Student: The target is the DUF2577 domain-containing protein from Eubacteriales, possibly just one domain of it.

Target sequence: MADTVWIDNMRQIMMKAVDAGEPCDILQGKVVSTAPPAVRLNQKITLSGPQLLIPQYLTDHAVEMDIPGVGSVAVTVKGALKTGDVVFMLQKRGGQQYLIMARR

Starting binder: SNKLVRLNTYVLLQGPPTEDGEGEKIEMEFTVEVKDSKIEETKENIRESVKAFVKKQAGDLLEVIKMEIILDEKVLN

Tutor: All the structures and outcomes here come from computation, with nothing measured by experiment.

Student: I'm thinking about V32W for the binder. Is it worth it?

Tutor: Probably not; binding is predicted to fall sharply. V32, on the binder's second strand, rests against the target's V70. With tryptophan there, the design has no reliable placement on the target. A likely reading is that the large ring cannot fit where the compact valine sits. The starting design remains the incumbent, meaning the best so far.

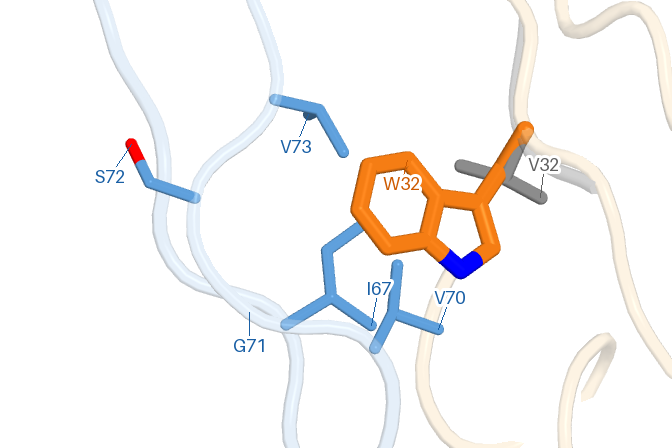
V32W is overlaid on the earlier pose near the target's I67, V70 and V73, with the old side chain gray, the new one orange and target residues blue. Here and below, any dashes link polar atoms that lie close in one sampled model; a bond that most other predictions lack is treated as absent in the text.

Student: Claim: F53V makes a better binder than the incumbent. Agree or disagree?

Tutor: Agree, it is predicted to bind better. F53, on the binder's first helix, touches the target's V63 and M65, while valine keeps only M65. But the binder's S49 now meets M65 and hydrogen-bonds to the target's D66 backbone, and the binder's Q57 reaches V63. The smaller side chain seems to let the helix settle closer, outweighing the binder's F30 losing the target's I67 and V73. This design becomes the incumbent.

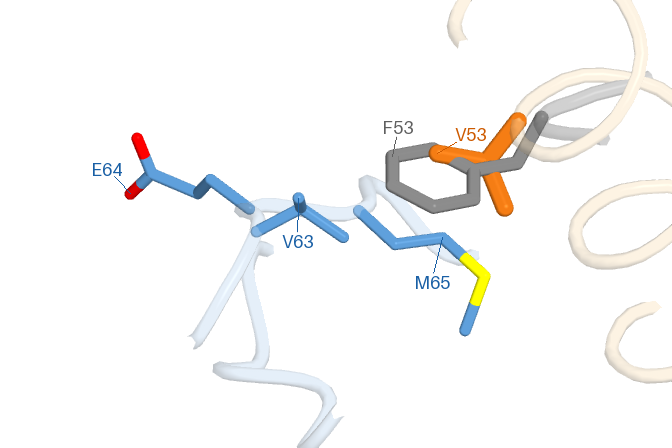
F53V is shown by the target's V63, E64 and M65, with the old binder overlaid on the new pose.

Student: Would A58G be likely to compromise the binder's hold on the target?

Tutor: Yes, severely, by prediction. A58, in the first helix, only grazes the target's T4 and W6, yet the glycine design finds no dependable pose. Such faint contacts hardly explain that. Glycine's flexibility may destabilize the helix, so alanine stays.

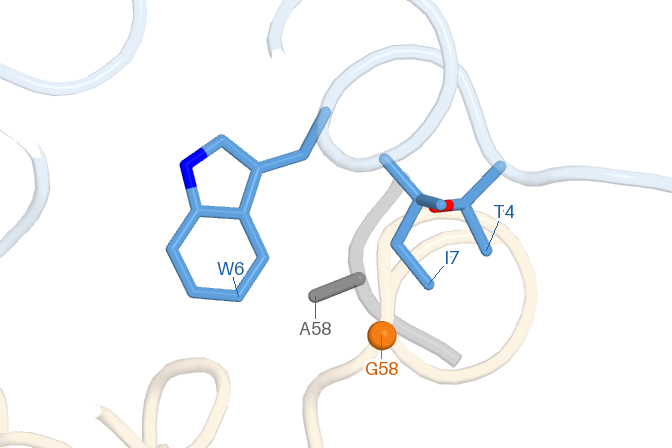
A58G is overlaid on the earlier pose near the target's T4, W6 and I7.

Student: Does N45G represent an improvement in binding?

Tutor: No, a large predicted regression. The binder's N45, also in that helix, lies against the target's loop residue P68 and hydrogen-bonds to its backbone. Glycine merely brushes the target's I67 and P68. The binder's F30 and V32 pick up the target's V73, but its Q57 loses V63. The missing hydrogen bond probably matters, perhaps along with a looser helix.

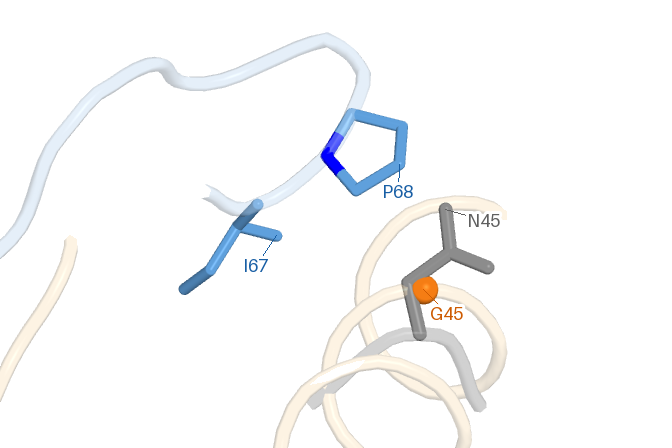
N45G is shown beside the target's I67 and P68.

Student: E29D: good idea or bad idea for binding?

Tutor: Neither, really. Predicted binding holds steady. E29, on the binder's second strand, pairs backbone to backbone with the target's T76 and both leans on and forms a salt bridge with the target's K78. The shorter aspartate gives up the packing but retains the pairing and the bridge, suggesting that charge matters more than length. The incumbent keeps E29.

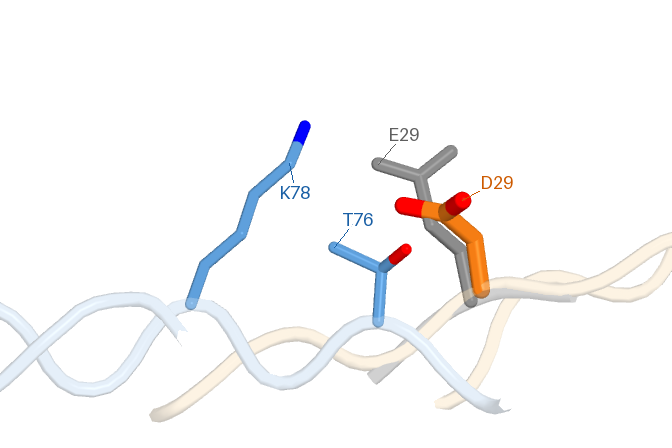
E29D is shown with the target's T76 and K78.

Student: Is V53A worth making?

Tutor: Probably not; weaker binding is predicted. Like valine, alanine touches the target's M65, but the binder's Q57 loses the target's V63, and added contacts from the binder's F30 and V32 do not compensate. This helix position seems to want an intermediate size: phenylalanine may crowd it, while alanine leaves it underfilled.

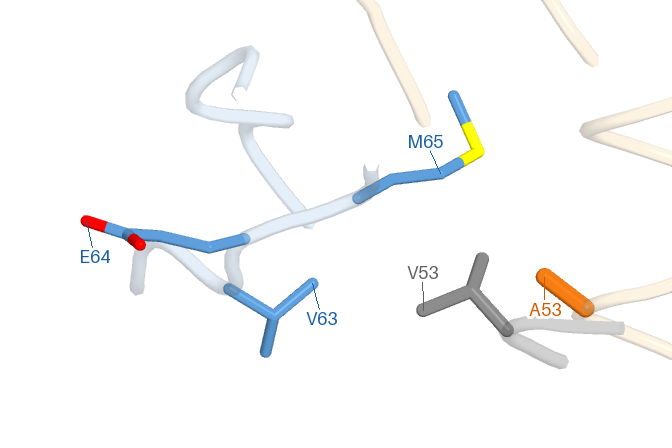
V53A is shown near the target's V63, E64 and M65.

Student: I claim that T18I beats the incumbent. Do you agree?

Tutor: I disagree; the two are predicted to be about equal. T18, in a binder loop, scarcely reaches the target's R104. Isoleucine nestles against both R104 and the target's F88, while the binder's E22, G23 and E24 add hydrogen bonds to the target's backbone at R103 and R104. Why this brings no gain is unclear, and the edit is not carried forward.

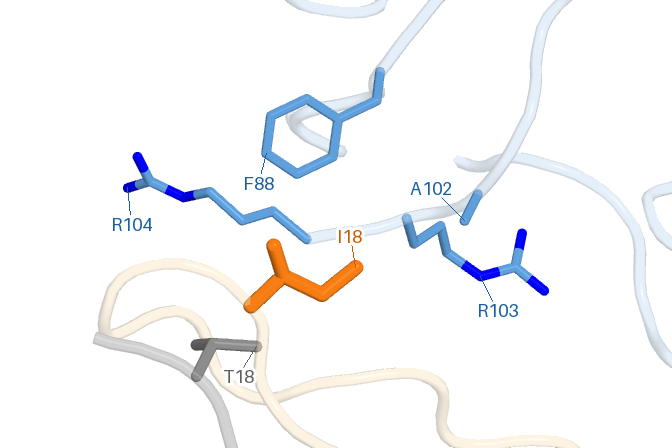
T18I is shown among the target's F88, A102, R103 and R104.

Student: Would L61A weaken the hold?

Tutor: Unlikely; the modelled hold stays about the same. The binder's loop residue L61 touches the target's I7, whereas alanine has no consistent partner. That hydrophobic contact appears dispensable, but removing it gains nothing, so leucine remains.

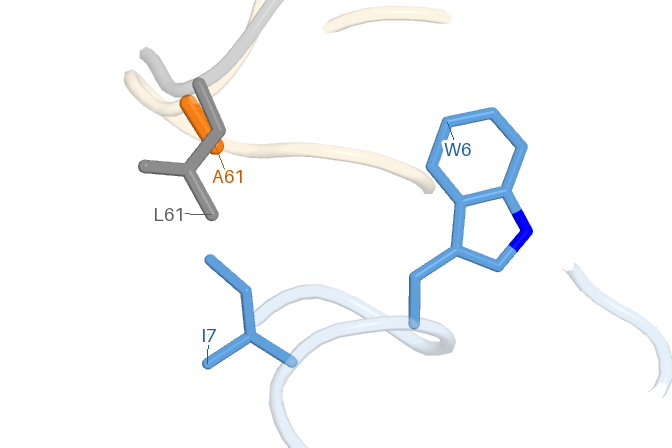
L61A is shown near the target's W6 and I7.

Student: Is E29W an improvement in binding?

Tutor: No, a predicted regression. Tryptophan preserves the strand's backbone pairing with the target's T76 and lies against T76 and K78, but cannot form the salt bridge. Since aspartate holds level, the likely lesson is that extra surface contact cannot replace a negative charge here.

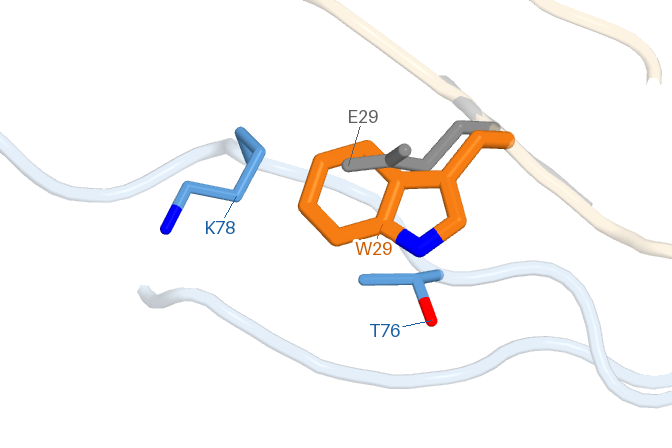
E29W is shown against the target's T76 and K78.

Student: Good idea or bad idea for binding: N45I?

Tutor: Bad idea; predicted binding drops steeply. Isoleucine still touches the target's P68, but its side chain cannot hydrogen-bond. Along the binder's helix, I46 loses the target's I67, and S49 loses M65 and its bond to D66, although F30 on the strand regains I67 and V73. Both replacements for N45 lack its bond to the P68 backbone, which suggests that this bond anchors the helix.

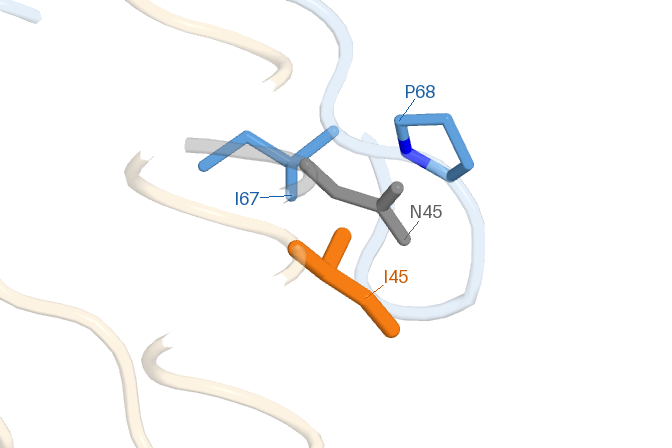
N45I is shown next to the target's I67 and P68.

Student: I'm considering E29K. Worth it?

Tutor: Probably not; binding is expected to fall. The backbone pairing with the target's T76 survives, as does contact with its K78, but the salt bridge gives way to positive charges sitting close together. That fits the other edits here, with acidic side chains apparently suiting K78 best.

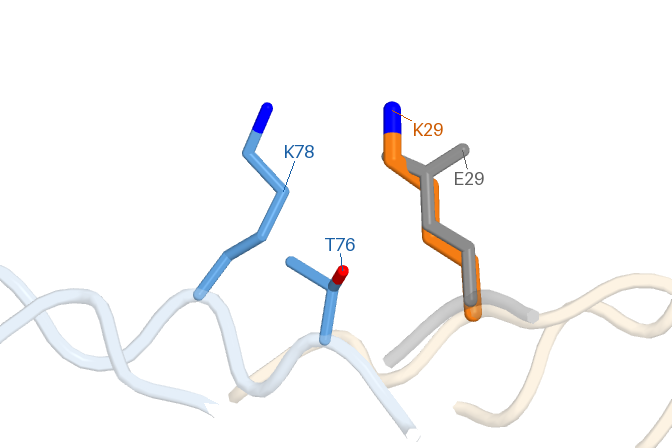
E29K is shown alongside the target's T76 and K78.

Student: Claim: F30E binds better than the incumbent. Agree or disagree?

Tutor: Disagree; it is predicted to bind worse. F30, on the binder's second strand, sits against the target's M65 and V75. Glutamate reaches the same residues, and the binder's V32 adds the target's V73. However, burying a charge against oily side chains costs it contact with water, which probably accounts for the decline.

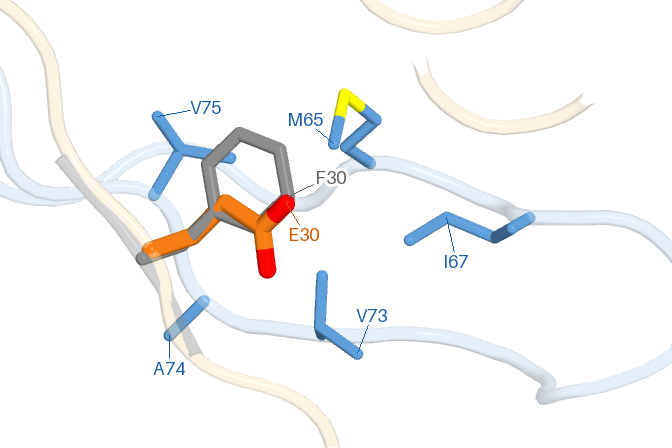
F30E is shown facing the target's M65, I67, V73 and V75.

Student: Is E24Y likely to compromise the hold?

Tutor: Unlikely; the predicted hold tightens. E24, in a binder loop, touches the target's R103 and forms a salt bridge with it. Tyrosine gives up that bridge but lies against both R103 and R104, while the binder's D20 loses its own bridge to R104. Aromatic rings pair well with arginine's flat, charged end, which may outweigh exposed salt bridges. The new incumbent carries F53V and E24Y.

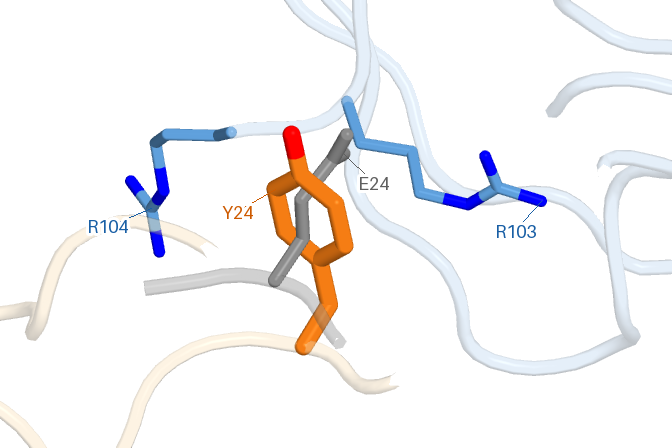
E24Y is shown with the target's R103 and R104.

Student: Does F30A improve binding?

Tutor: No, the prediction is a major regression. In this incumbent, the binder's F30 spans the target's M65, V73 and V75. Alanine reaches only V75, and the binder shifts position. The ring probably fills a hydrophobic space that a methyl group leaves mostly empty.

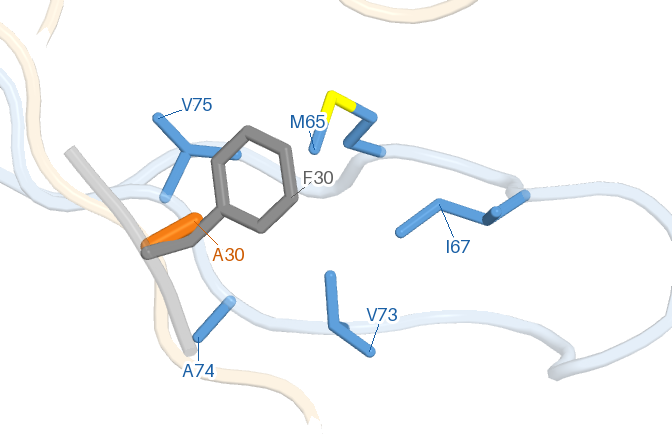
F30A is shown near the target's M65, I67, V73 and V75.

Student: And F30M, good idea or bad?

Tutor: Bad idea; computed binding drops. Methionine keeps the target's M65, V73 and V75. Elsewhere, the binder's P16 gains the target's W6 and its I26 gains G79, but its Y24 loses R104 and its S49 loses I67. Taken with glutamate and alanine, this suggests that the site favors a broad, rigid ring as well as hydrophobicity.

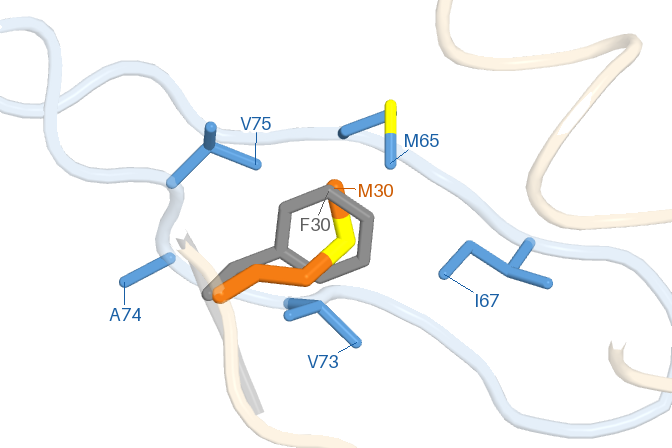
F30M is shown by the target's M65, I67, V73 and V75, with the old binder overlaid on the new pose.

Student: Would M28R be worth it?

Tutor: Probably not; a large loss of binding is predicted. M28, on the binder's second strand, rests on the target's V75 and V77. With arginine, no trustworthy pose emerges. The valines offer nothing to balance a charge, so the edit plausibly disrupts hydrophobic packing beside the paired strands.

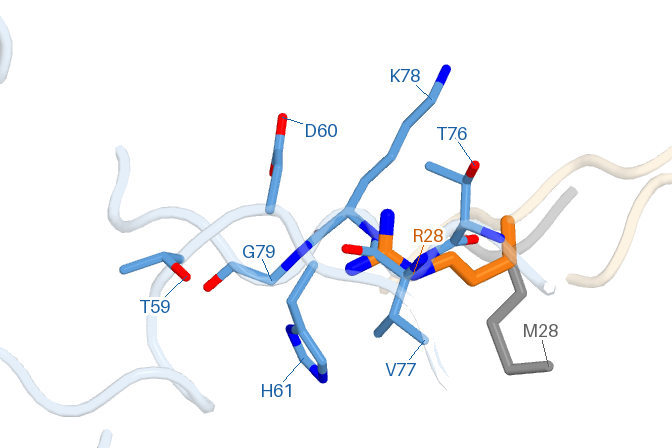
M28R is overlaid on the earlier pose near the target's H61, T76, V77 and K78.

Student: Suppose I claim that E27V is the better binder. Do you agree?

Tutor: No, it is about equal in the predictions. The binder's E27, on the same strand, pairs its backbone with the target's K78, touches that side chain and forms a salt bridge with it. Valine loses only the bridge. This charge seems less important than that of the binder's E29, which is still available to K78. The incumbent is unchanged.

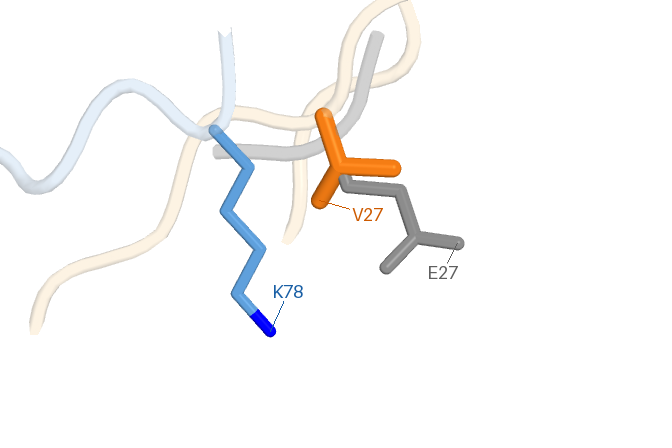
E27V is shown beside the target's K78.

Student: Would V50F compromise the hold?

Tutor: Yes, and the predicted loss is large. Both side chains touch the target's M65 from the binder's first helix, but with phenylalanine the binder moves. Its F30 gains the target's I67, while its S49 and Q57 lose the contacts that came with F53V. The ring probably wedges the helix away from the target.

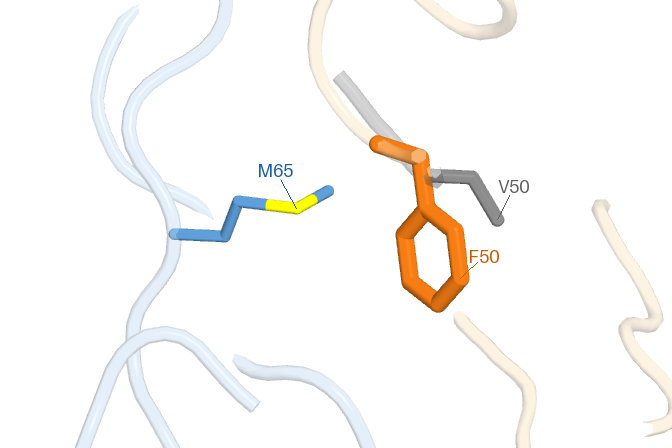
V50F is shown against the target's M65.

Student: Does D20Y represent an improvement?

Tutor: No, a predicted regression. In the incumbent, the binder's loop residue D20 has no lasting contact with the target, and tyrosine makes none either. The contacts leave this result unexplained, and aspartate stays.

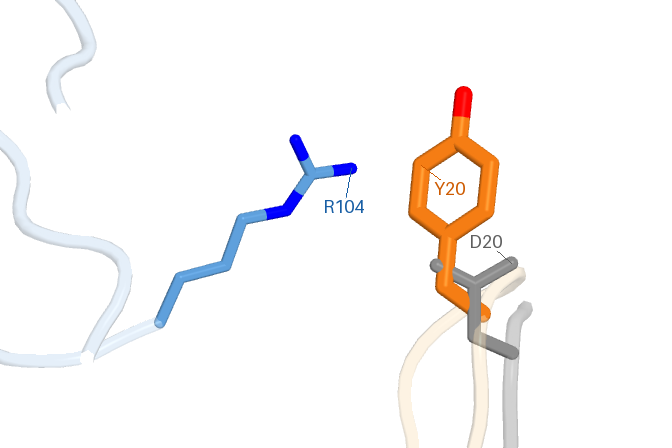
D20Y is shown with the target's R104.

Student: Which design is best overall?

Tutor: The one with F53V and E24Y. It is predicted to bind better than the start, and its interface is modelled with confidence.

Final sequence: SNKLVRLNTYVLLQGPPTEDGEGYKIEMEFTVEVKDSKIEETKENIRESVKAVVKKQAGDLLEVIKMEIILDEKVLN

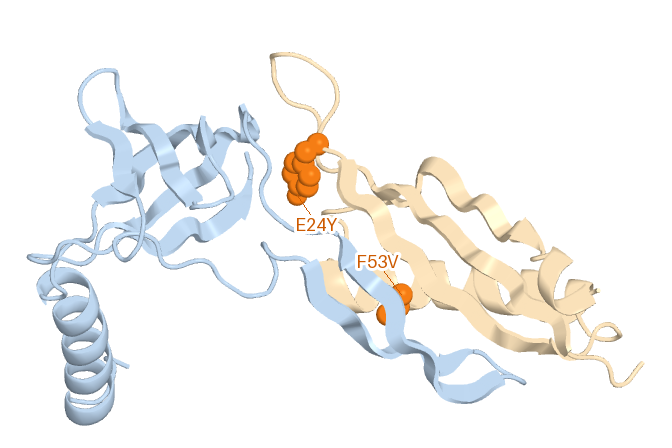
The whole final complex is shown with the target pale blue, the binder pale orange and the side chains changed from the start as orange spheres.

Student: So what does this target want from a binder?

Tutor: The predictions favor a strand that pairs with the target's T76 and K78, plus a helix seated along its V63 to P68. On the binder's strand, they favor hydrophobic M28, aromatic F30 and compact V32, together covering the target's M65, V70, V73, V75 and V77. Binder position 29 does best with an acid facing the target's K78, while position 27 tolerates valine.

On the binder's helix, N45 and S49 hydrogen-bond to the target's backbone, I46 covers the target's I67, and valines at 50 and 53 suit its M65, with Q57 reaching its V63. In the binder's loop, tyrosine at 24 is favored against the target's R103 and R104.

The predictions argue against large rings at binder positions 32, 50 and 53, charges at 28 and 30, alanine at 30 or 53, glycine at 45 or 58, and tyrosine at 20. They also disfavor giving up the acid at 29 or the hydrogen bond at 45.